# Designing a minibinder for a TetR-type domain

How does a small protein grip a helical surface where greasy side chains lie among serines and charged residues? It has to displace water without stranding polar groups. That is the problem posed by our target, a Hyphomicrobiales protein containing a Proteobacteria-type TetR transcriptional regulator C-terminal domain.

Target sequence: MLTRLGKAFVEFLCQPSGISPLRTVMSIAERMPEVGRSFYEAGPMCGITRLGAHLDAQVEARVLKIEDTEVAAAQALDSCQSTMFKPLLFNAGGAPTEERVAYVVGIAVRTFLAAYQRR

Starting binder, 76 residues: MIEITDEDLEELLKALKEDKESAKDFLREKFGVSGDDEELRLLLVFAESAIENEGSPAGRFLLEMLKRLIRIFQRR

Predicted complex (target, then binder):
């Protein structure tokens, strides 16, 4: 589940039609903070809330042990972007390959499970 | 609050497929958007991205953002 969500998230942002709106919002957010807030609430916060709810269910089922599921969800999604999102955001690299995305997301999932899987 | 219908958004995207000035005119006339160049540019960026992502979850997100941004820019 985390693998699928992480992959979809990165795949959207790593296309011109995903990254261009983001760059534009970032360029205006200081002057118009309501634009920045609206983007965050509709996109990133919604994703964090959805994954957090799933993690809550996993904690209730005693599959995972997590102190703060909101933070864990946010960190999991952030870690799926490593080495790929920021270079694209700053136009310092091209779109990652599907193989590269799967590789990075795989590391993120293994790190997450190492931290939170019940012993 | 001024309601922005799905039909209105479809009409905006249709106007943008013709050219950027038609879309800007539609935004000004239909929604009363102020006409600030930066604000119009932001709206058009989201509209263009929505066109490229029609029929997908990403496209639905972009249309939702477009509605929110139009509401912000009305009466500015």
């Amino acid at each position: 589940m985390l693998t699928r969500l992480g992959k979809a998230f990165v795949e959207f942002l790593c296309q011109p039609s995903g990254i261009s709106p983001l760059r534009t919002v970032m360029s205006i957010a200081e002057r118009m903070p309501e634009v920045g807030r609206s983007f965050y609430e509709a996109g990133p916060m919604c994703g964090i809330t959805r994954l957090g709810a799933h993690l809550d269910a996993q904690v209730e089922a005693r599959v995972l042990k997590i102190e703060d599921t909101e933070v864990a969800a946010a960190q999991a999604l952030d870690s799926c972007q490593s080495t790929m999102f920021k270079p694209l955001l700053f136009n310092a690299g091209g779109a990652p390959t599907e193989e590269r995305v799967a590789y990075v997301v795989g590391i993120a999932v293994r790190t997450f499970l190492a931290a939170y899987q019940r012993r | 609050m001024i309601e922005i219908t799905d039909e209105d958004l479809e009409e905006l995207l249709k106007a943008l497929k013709e050219d950027k000035e038609s879309a800007k005119d539609f935004l000004r006339e239909k929604f009363g958007v102020s006409g600030d160049d930066e604000e119009l540019r932001l709206l058009l960026v989201f509209a263009e991205s929505a066109i490229e992502n029609e029929g997908s979850p990403a496209g639905r997100f972009l249309l939702e953002m477009l509605k929110r941004l139009i509401r912000i820019f009305q009466r500015r």

Every structure and binding outcome here comes from computation, and nothing has been measured. The binder meets the target mainly through its third and fourth helices. Each round mutates the current lead, meaning the best design so far.

1. Is predicted binding preserved, improved or reduced following E39R? Result: preserved. Binder E39, on helix 3, only grazes target R31 and M32, and arginine still brushes M32. So loose a contact may explain why reversing the charge matters little. The starting design remains the lead.

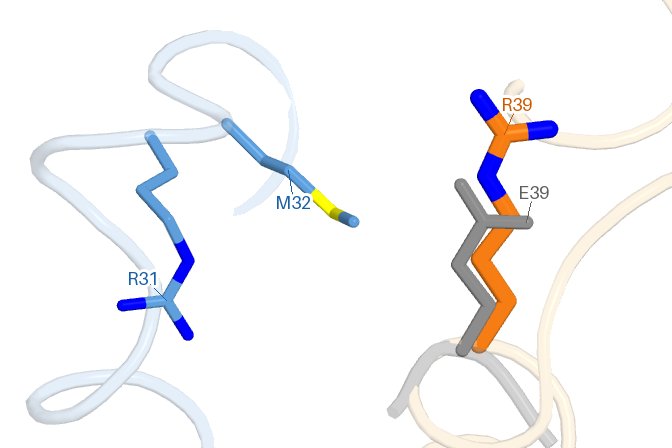
E39R beside target R31 and M32, with the old side chain gray, the new one orange and target residues blue. In every panel, a dashed line is a polar contact in that particular model; the text goes by what most predictions agree on, which may be fewer bonds.

2. Suppose E38D and F46Y are introduced together. What happens to binding? Result: it is predicted to weaken. In the lead's helix 3, E38 touches target I28 and forms a salt bridge with R31, while F46 rests against target P21, V25 and F39. The variant cannot be placed reliably, so neither the shorter acid nor the added hydroxyl can be singled out.

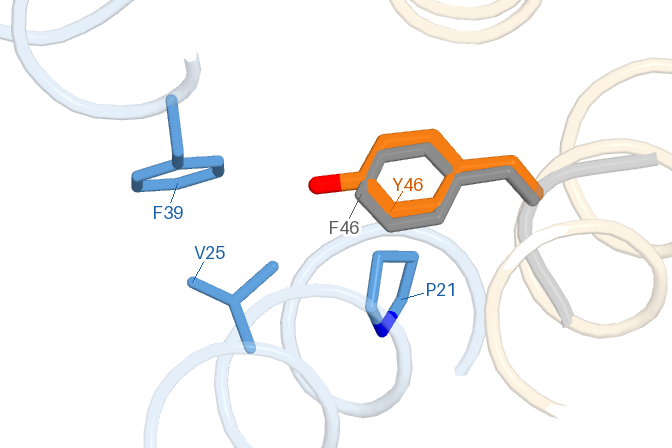
F46Y with target P21, V25 and F39.

3. Is it correct that F46R outperforms the current lead? Result: no, its predicted binding is far worse. No dependable model of the complex emerges, but burying a charge among the target's nonpolar P21, V25 and F39 would plausibly be costly.

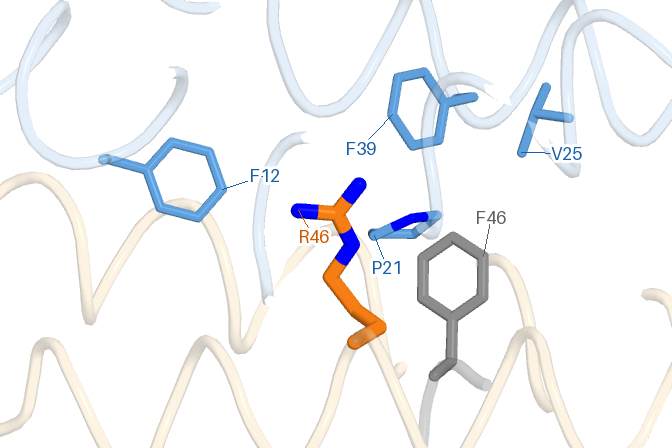
F46R with target F12, P21, V25 and F39.

4. Claim: E39K makes a better binder. Agree or disagree? Result: disagree, the prediction is about equal. Lysine leans on target M32, and binder F61 picks up target F12, without a clear benefit. Glutamate stays.

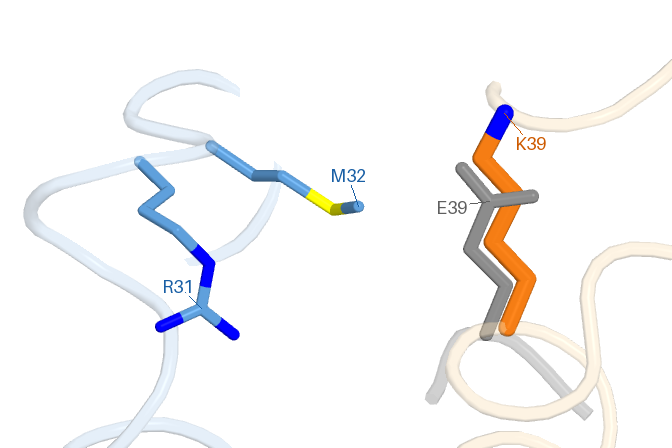
E39K near target R31 and M32.

5. Does L42F preserve, improve or reduce predicted binding? Result: it reduces it. On helix 3, phenylalanine keeps leucine's contacts with target T24, V25 and I28 and adds V35. However, binder E38 loses target I28 and its salt bridge to R31, suggesting that the bulky ring disturbs its neighbors.

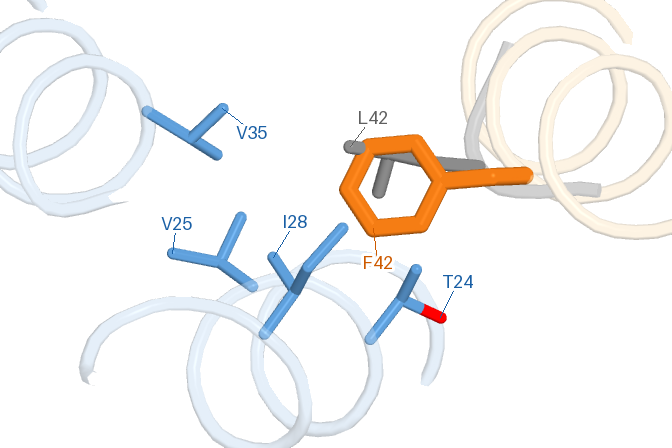
L42F among target T24, V25, I28 and V35.

6. What would happen to binding with A58H? Result: it is predicted to improve. Alanine, on helix 4, touches target F12. Histidine keeps that contact and adds a hydrogen bond to the backbone of target G18, which a methyl group cannot make. That may contribute, although nearby contacts also shift. A58H is carried forward.

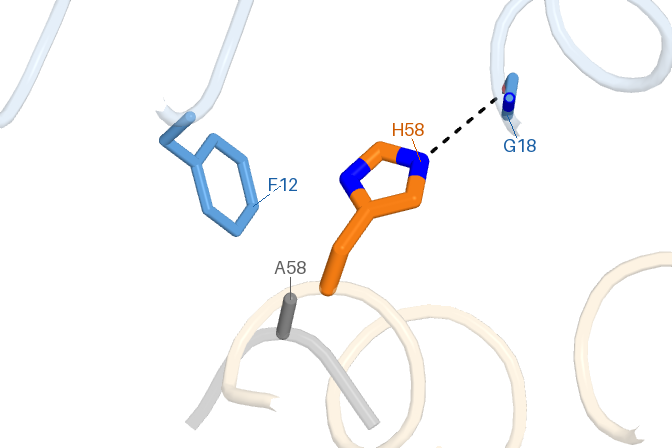
A58H with target F12 and G18.

7. Is it fair to say that L62Y outperforms the current lead? Result: no, predicted performance is on par. On helix 4, tyrosine trades leucine's contact with target P21 for F12 and a hydrogen bond to the S17 backbone. Binder H58 loses its bond to target G18, so gains and losses may cancel. The lead is unchanged.

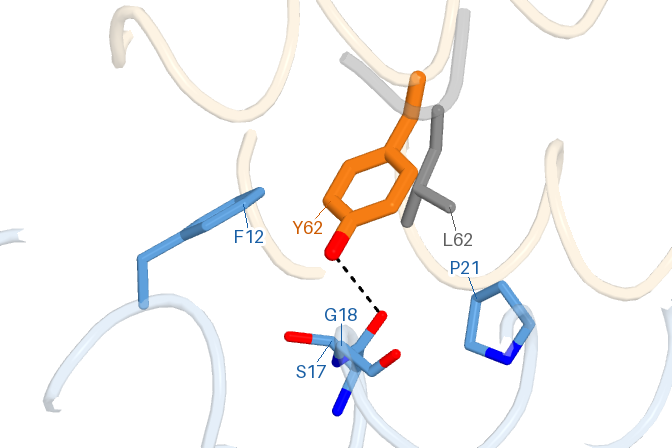
L62Y with target F12, S17, G18 and P21.

8. Claim: L62Y plus L69F beats the current lead. Agree or disagree? Result: agree, it is predicted to bind better. Binder Y62 again bonds to target S17, now touching both F12 and P21. Farther along helix 4, F69 meets target V35, as leucine does. Since L62Y alone is neutral, L69F appears to make the difference, at least alongside tyrosine, perhaps by filling the space more fully. Both mutations are kept.

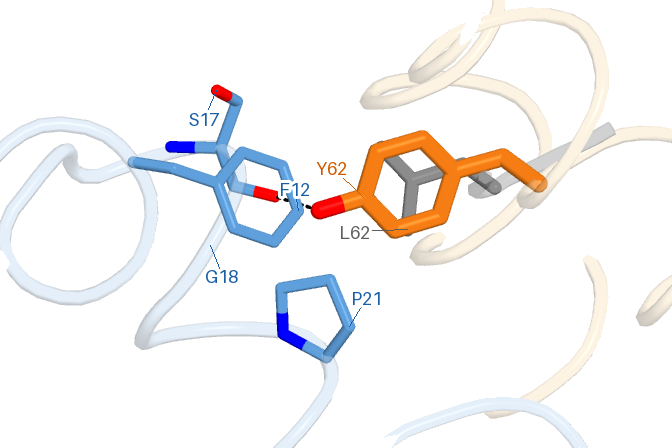
L62Y, in the double mutant, with target F12, S17, G18 and P21.

9. Is predicted binding preserved, improved or reduced after F69H? Result: greatly reduced. Histidine still reaches target V35, but binder V45, M65 and I72 lose their contacts with target S20, S38 and V35, respectively. A smaller, polar ring seems poorly suited to this greasy spot.

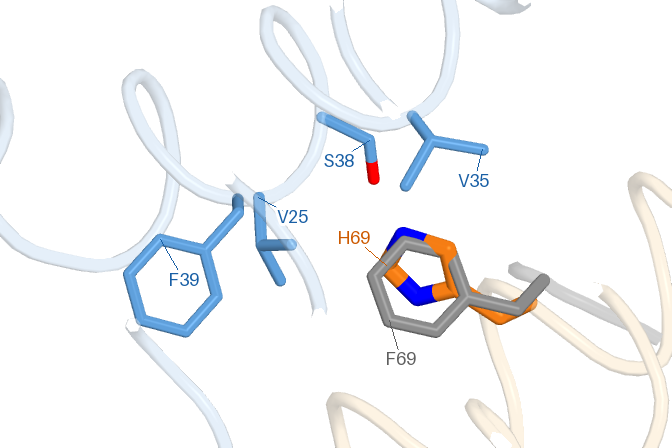
F69H among target V25, V35, S38 and F39.

10. Suppose the binder takes on F46T and R76K. How does it fare? Result: binding is expected to weaken. Threonine only skims target P21 and gives up V25 and F39. At the binder's tail, arginine's contact with target M32 gives way to a lysine near the like-charged target R31. Either change could be responsible.

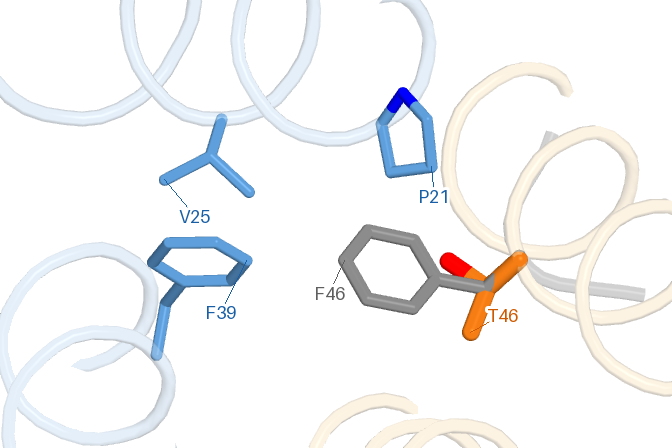
F46T with target P21, V25 and F39.

11. Is it correct that F46H outperforms the current lead? Result: yes, in the prediction it does. Histidine keeps target P21 but loses V25 and F39, so its own contacts do not explain the gain. The interface may settle differently around the compact ring: binder E38 gains a hydrogen bond to target S27, and binder E39 and V45 come against target R31 and T24. F46H joins the lead.

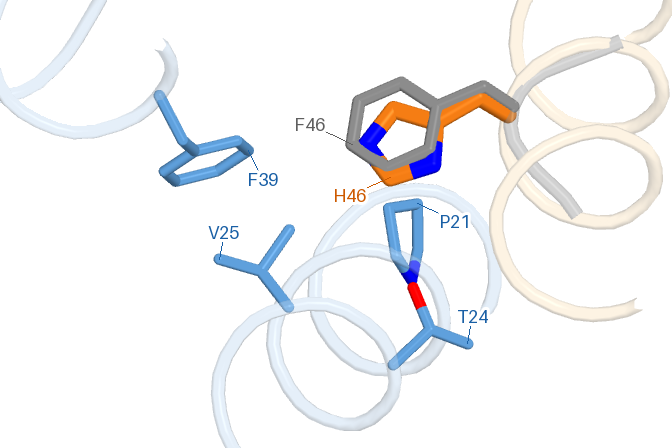
F46H with target P21, T24, V25 and F39.

12. Claim: Y62F is an improvement. Agree or disagree? Result: disagree, modelled binding is worse. The ring still lies against target F12 and P21, but without the hydroxyl it cannot bond to the S17 backbone. That bond appears valuable in this lead.

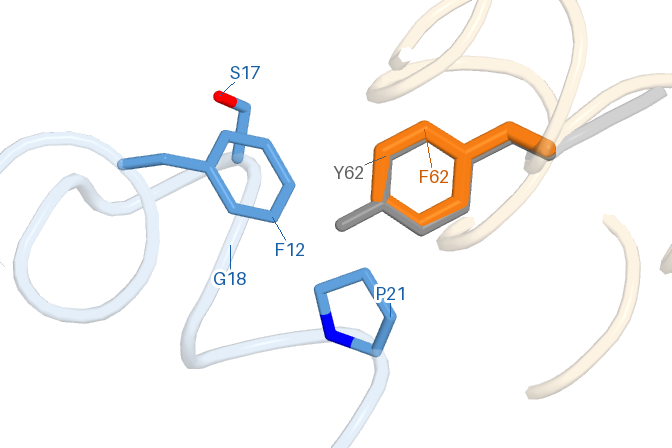
Y62F beside target F12, S17, G18 and P21.

13. Do D36H and F61A together preserve, improve or reduce predicted binding? Result: they reduce it. In a binder loop, histidine forfeits aspartate's salt bridge to target R31. On helix 4, phenylalanine covers target F39, A42 and G43, whereas alanine hardly reaches A42. The two losses cannot be separated here.

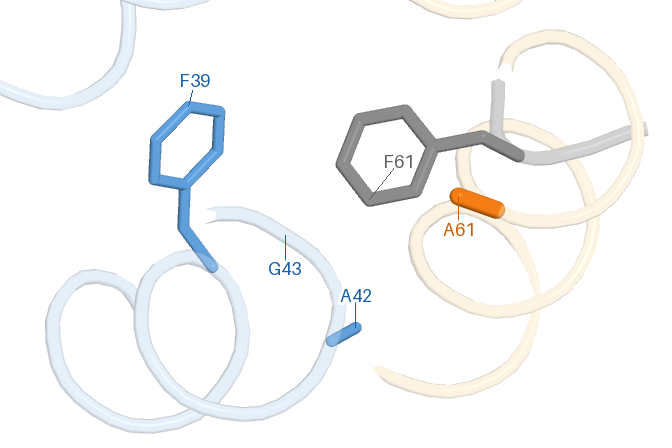
F61A with target F39, A42 and G43.

14. What would F69V do to binding? Result: it is predicted to weaken sharply. In the current lead, F69 spans target V25, V35 and F39, but valine reaches only V35. Together with round 9, this suggests that the position needs both bulk and nonpolar character.

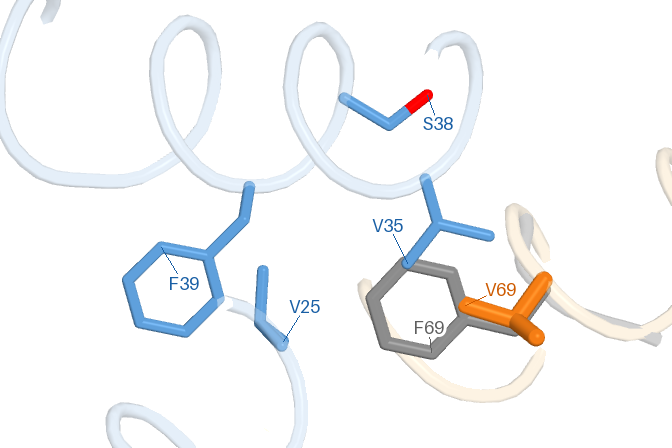
F69V among target V25, V35, S38 and F39.

15. Is it true that N53W outperforms the current lead? Result: no, it is predicted to underperform. On helix 3, tryptophan hydrogen-bonds to target S17 as asparagine does, and adds contacts with F12 and Q15. Other contacts come and go, and binder R76 ends up near the positive target R31, but no clear cause stands out.

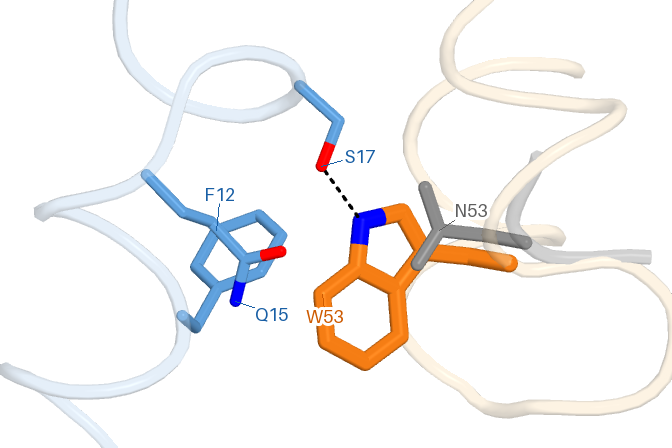
N53W with target F12, Q15 and S17.

16. Claim: L42Q makes a better binder. Agree or disagree? Result: disagree, computed binding is far worse. Leucine sits against target T24, V25 and V35. Glutamine hydrogen-bonds to T24 and touches I28 but leaves the valines. The new bonds probably cannot repay the lost packing and the cost of stripping water from an amide.

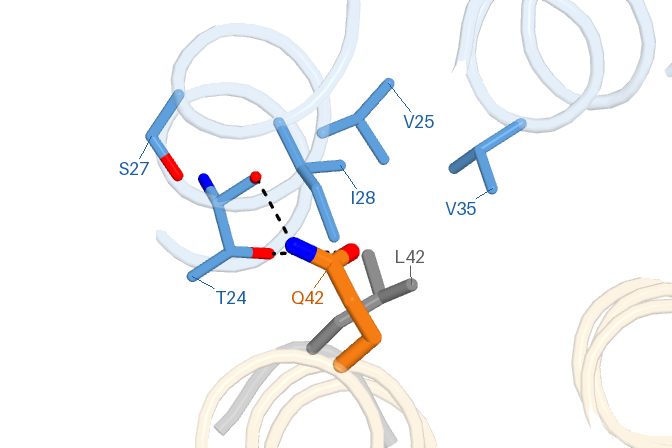
L42Q among target T24, V25, S27, I28 and V35.

17. Is predicted binding preserved, improved or reduced following F61I? Result: greatly reduced. Isoleucine loses target F39 and G43 and just brushes A42, much as alanine does. A branched side chain apparently cannot replace a flat ring over the shallow surface that alanine and glycine form on the target.

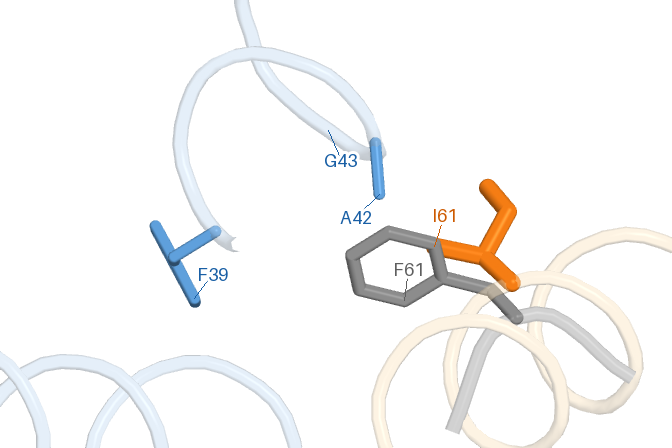
F61I with target F39, A42 and G43.

18. Suppose R68Y is introduced. What happens to binding? Result: it is expected to weaken greatly. Binder R68, on helix 4, makes only glancing contact with target S38 and A42, and the variant has no trustworthy bound structure. The contacts do not explain the drop.

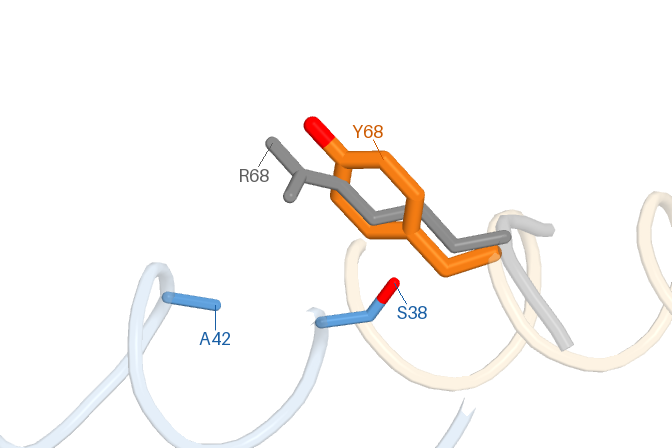
R68Y near target S38 and A42.

The best design overall is the lead from round 11, carrying F46H, A58H, L62Y and L69F. It has a confidently modelled interface and is predicted to bind far better than the start.

Final sequence: MIEITDEDLEELLKALKEDKESAKDFLREKFGVSGDDEELRLLLVHAESAIENEGSPHGRFYLEMLKRFIRIFQRR

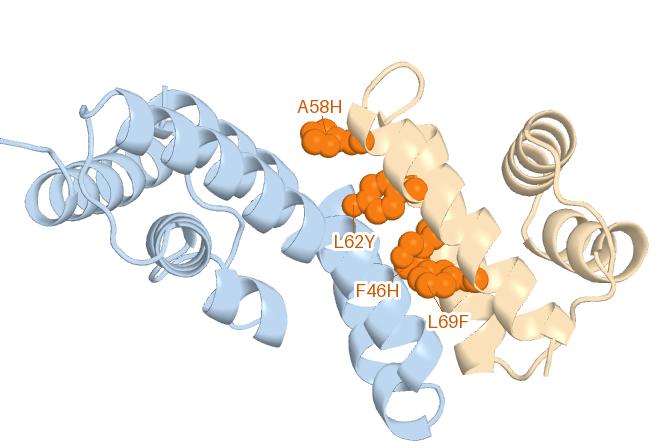
The final complex, with the target pale blue, the binder pale orange and side chains that differ from the start as orange spheres.

What does this target want? The predictions favor a well-fitted nonpolar core: binder L42 against target T24, V25 and V35, binder F61 over target F39, A42 and G43, and binder F69 against target V25, V35 and F39. At binder position 46, beside target P21, histidine is favored over phenylalanine, while arginine fares badly.

Around that core, they favor binder H58 next to target F12, and binder Y62 with its hydroxyl on the target S17 backbone. The best design also keeps its own S49 and N53 bonded to target S17, and its acidic D36, E38 and E39 around target R31, although position 39 tolerates a positive charge in the starting design.

The predictions argue against glutamine or phenylalanine at binder position 42, losing the ring at 61, a small or polar residue at 69, tryptophan at 53 and tyrosine at 68. Added contacts alone do not ensure a gain, since each side chain also has to suit its neighbors.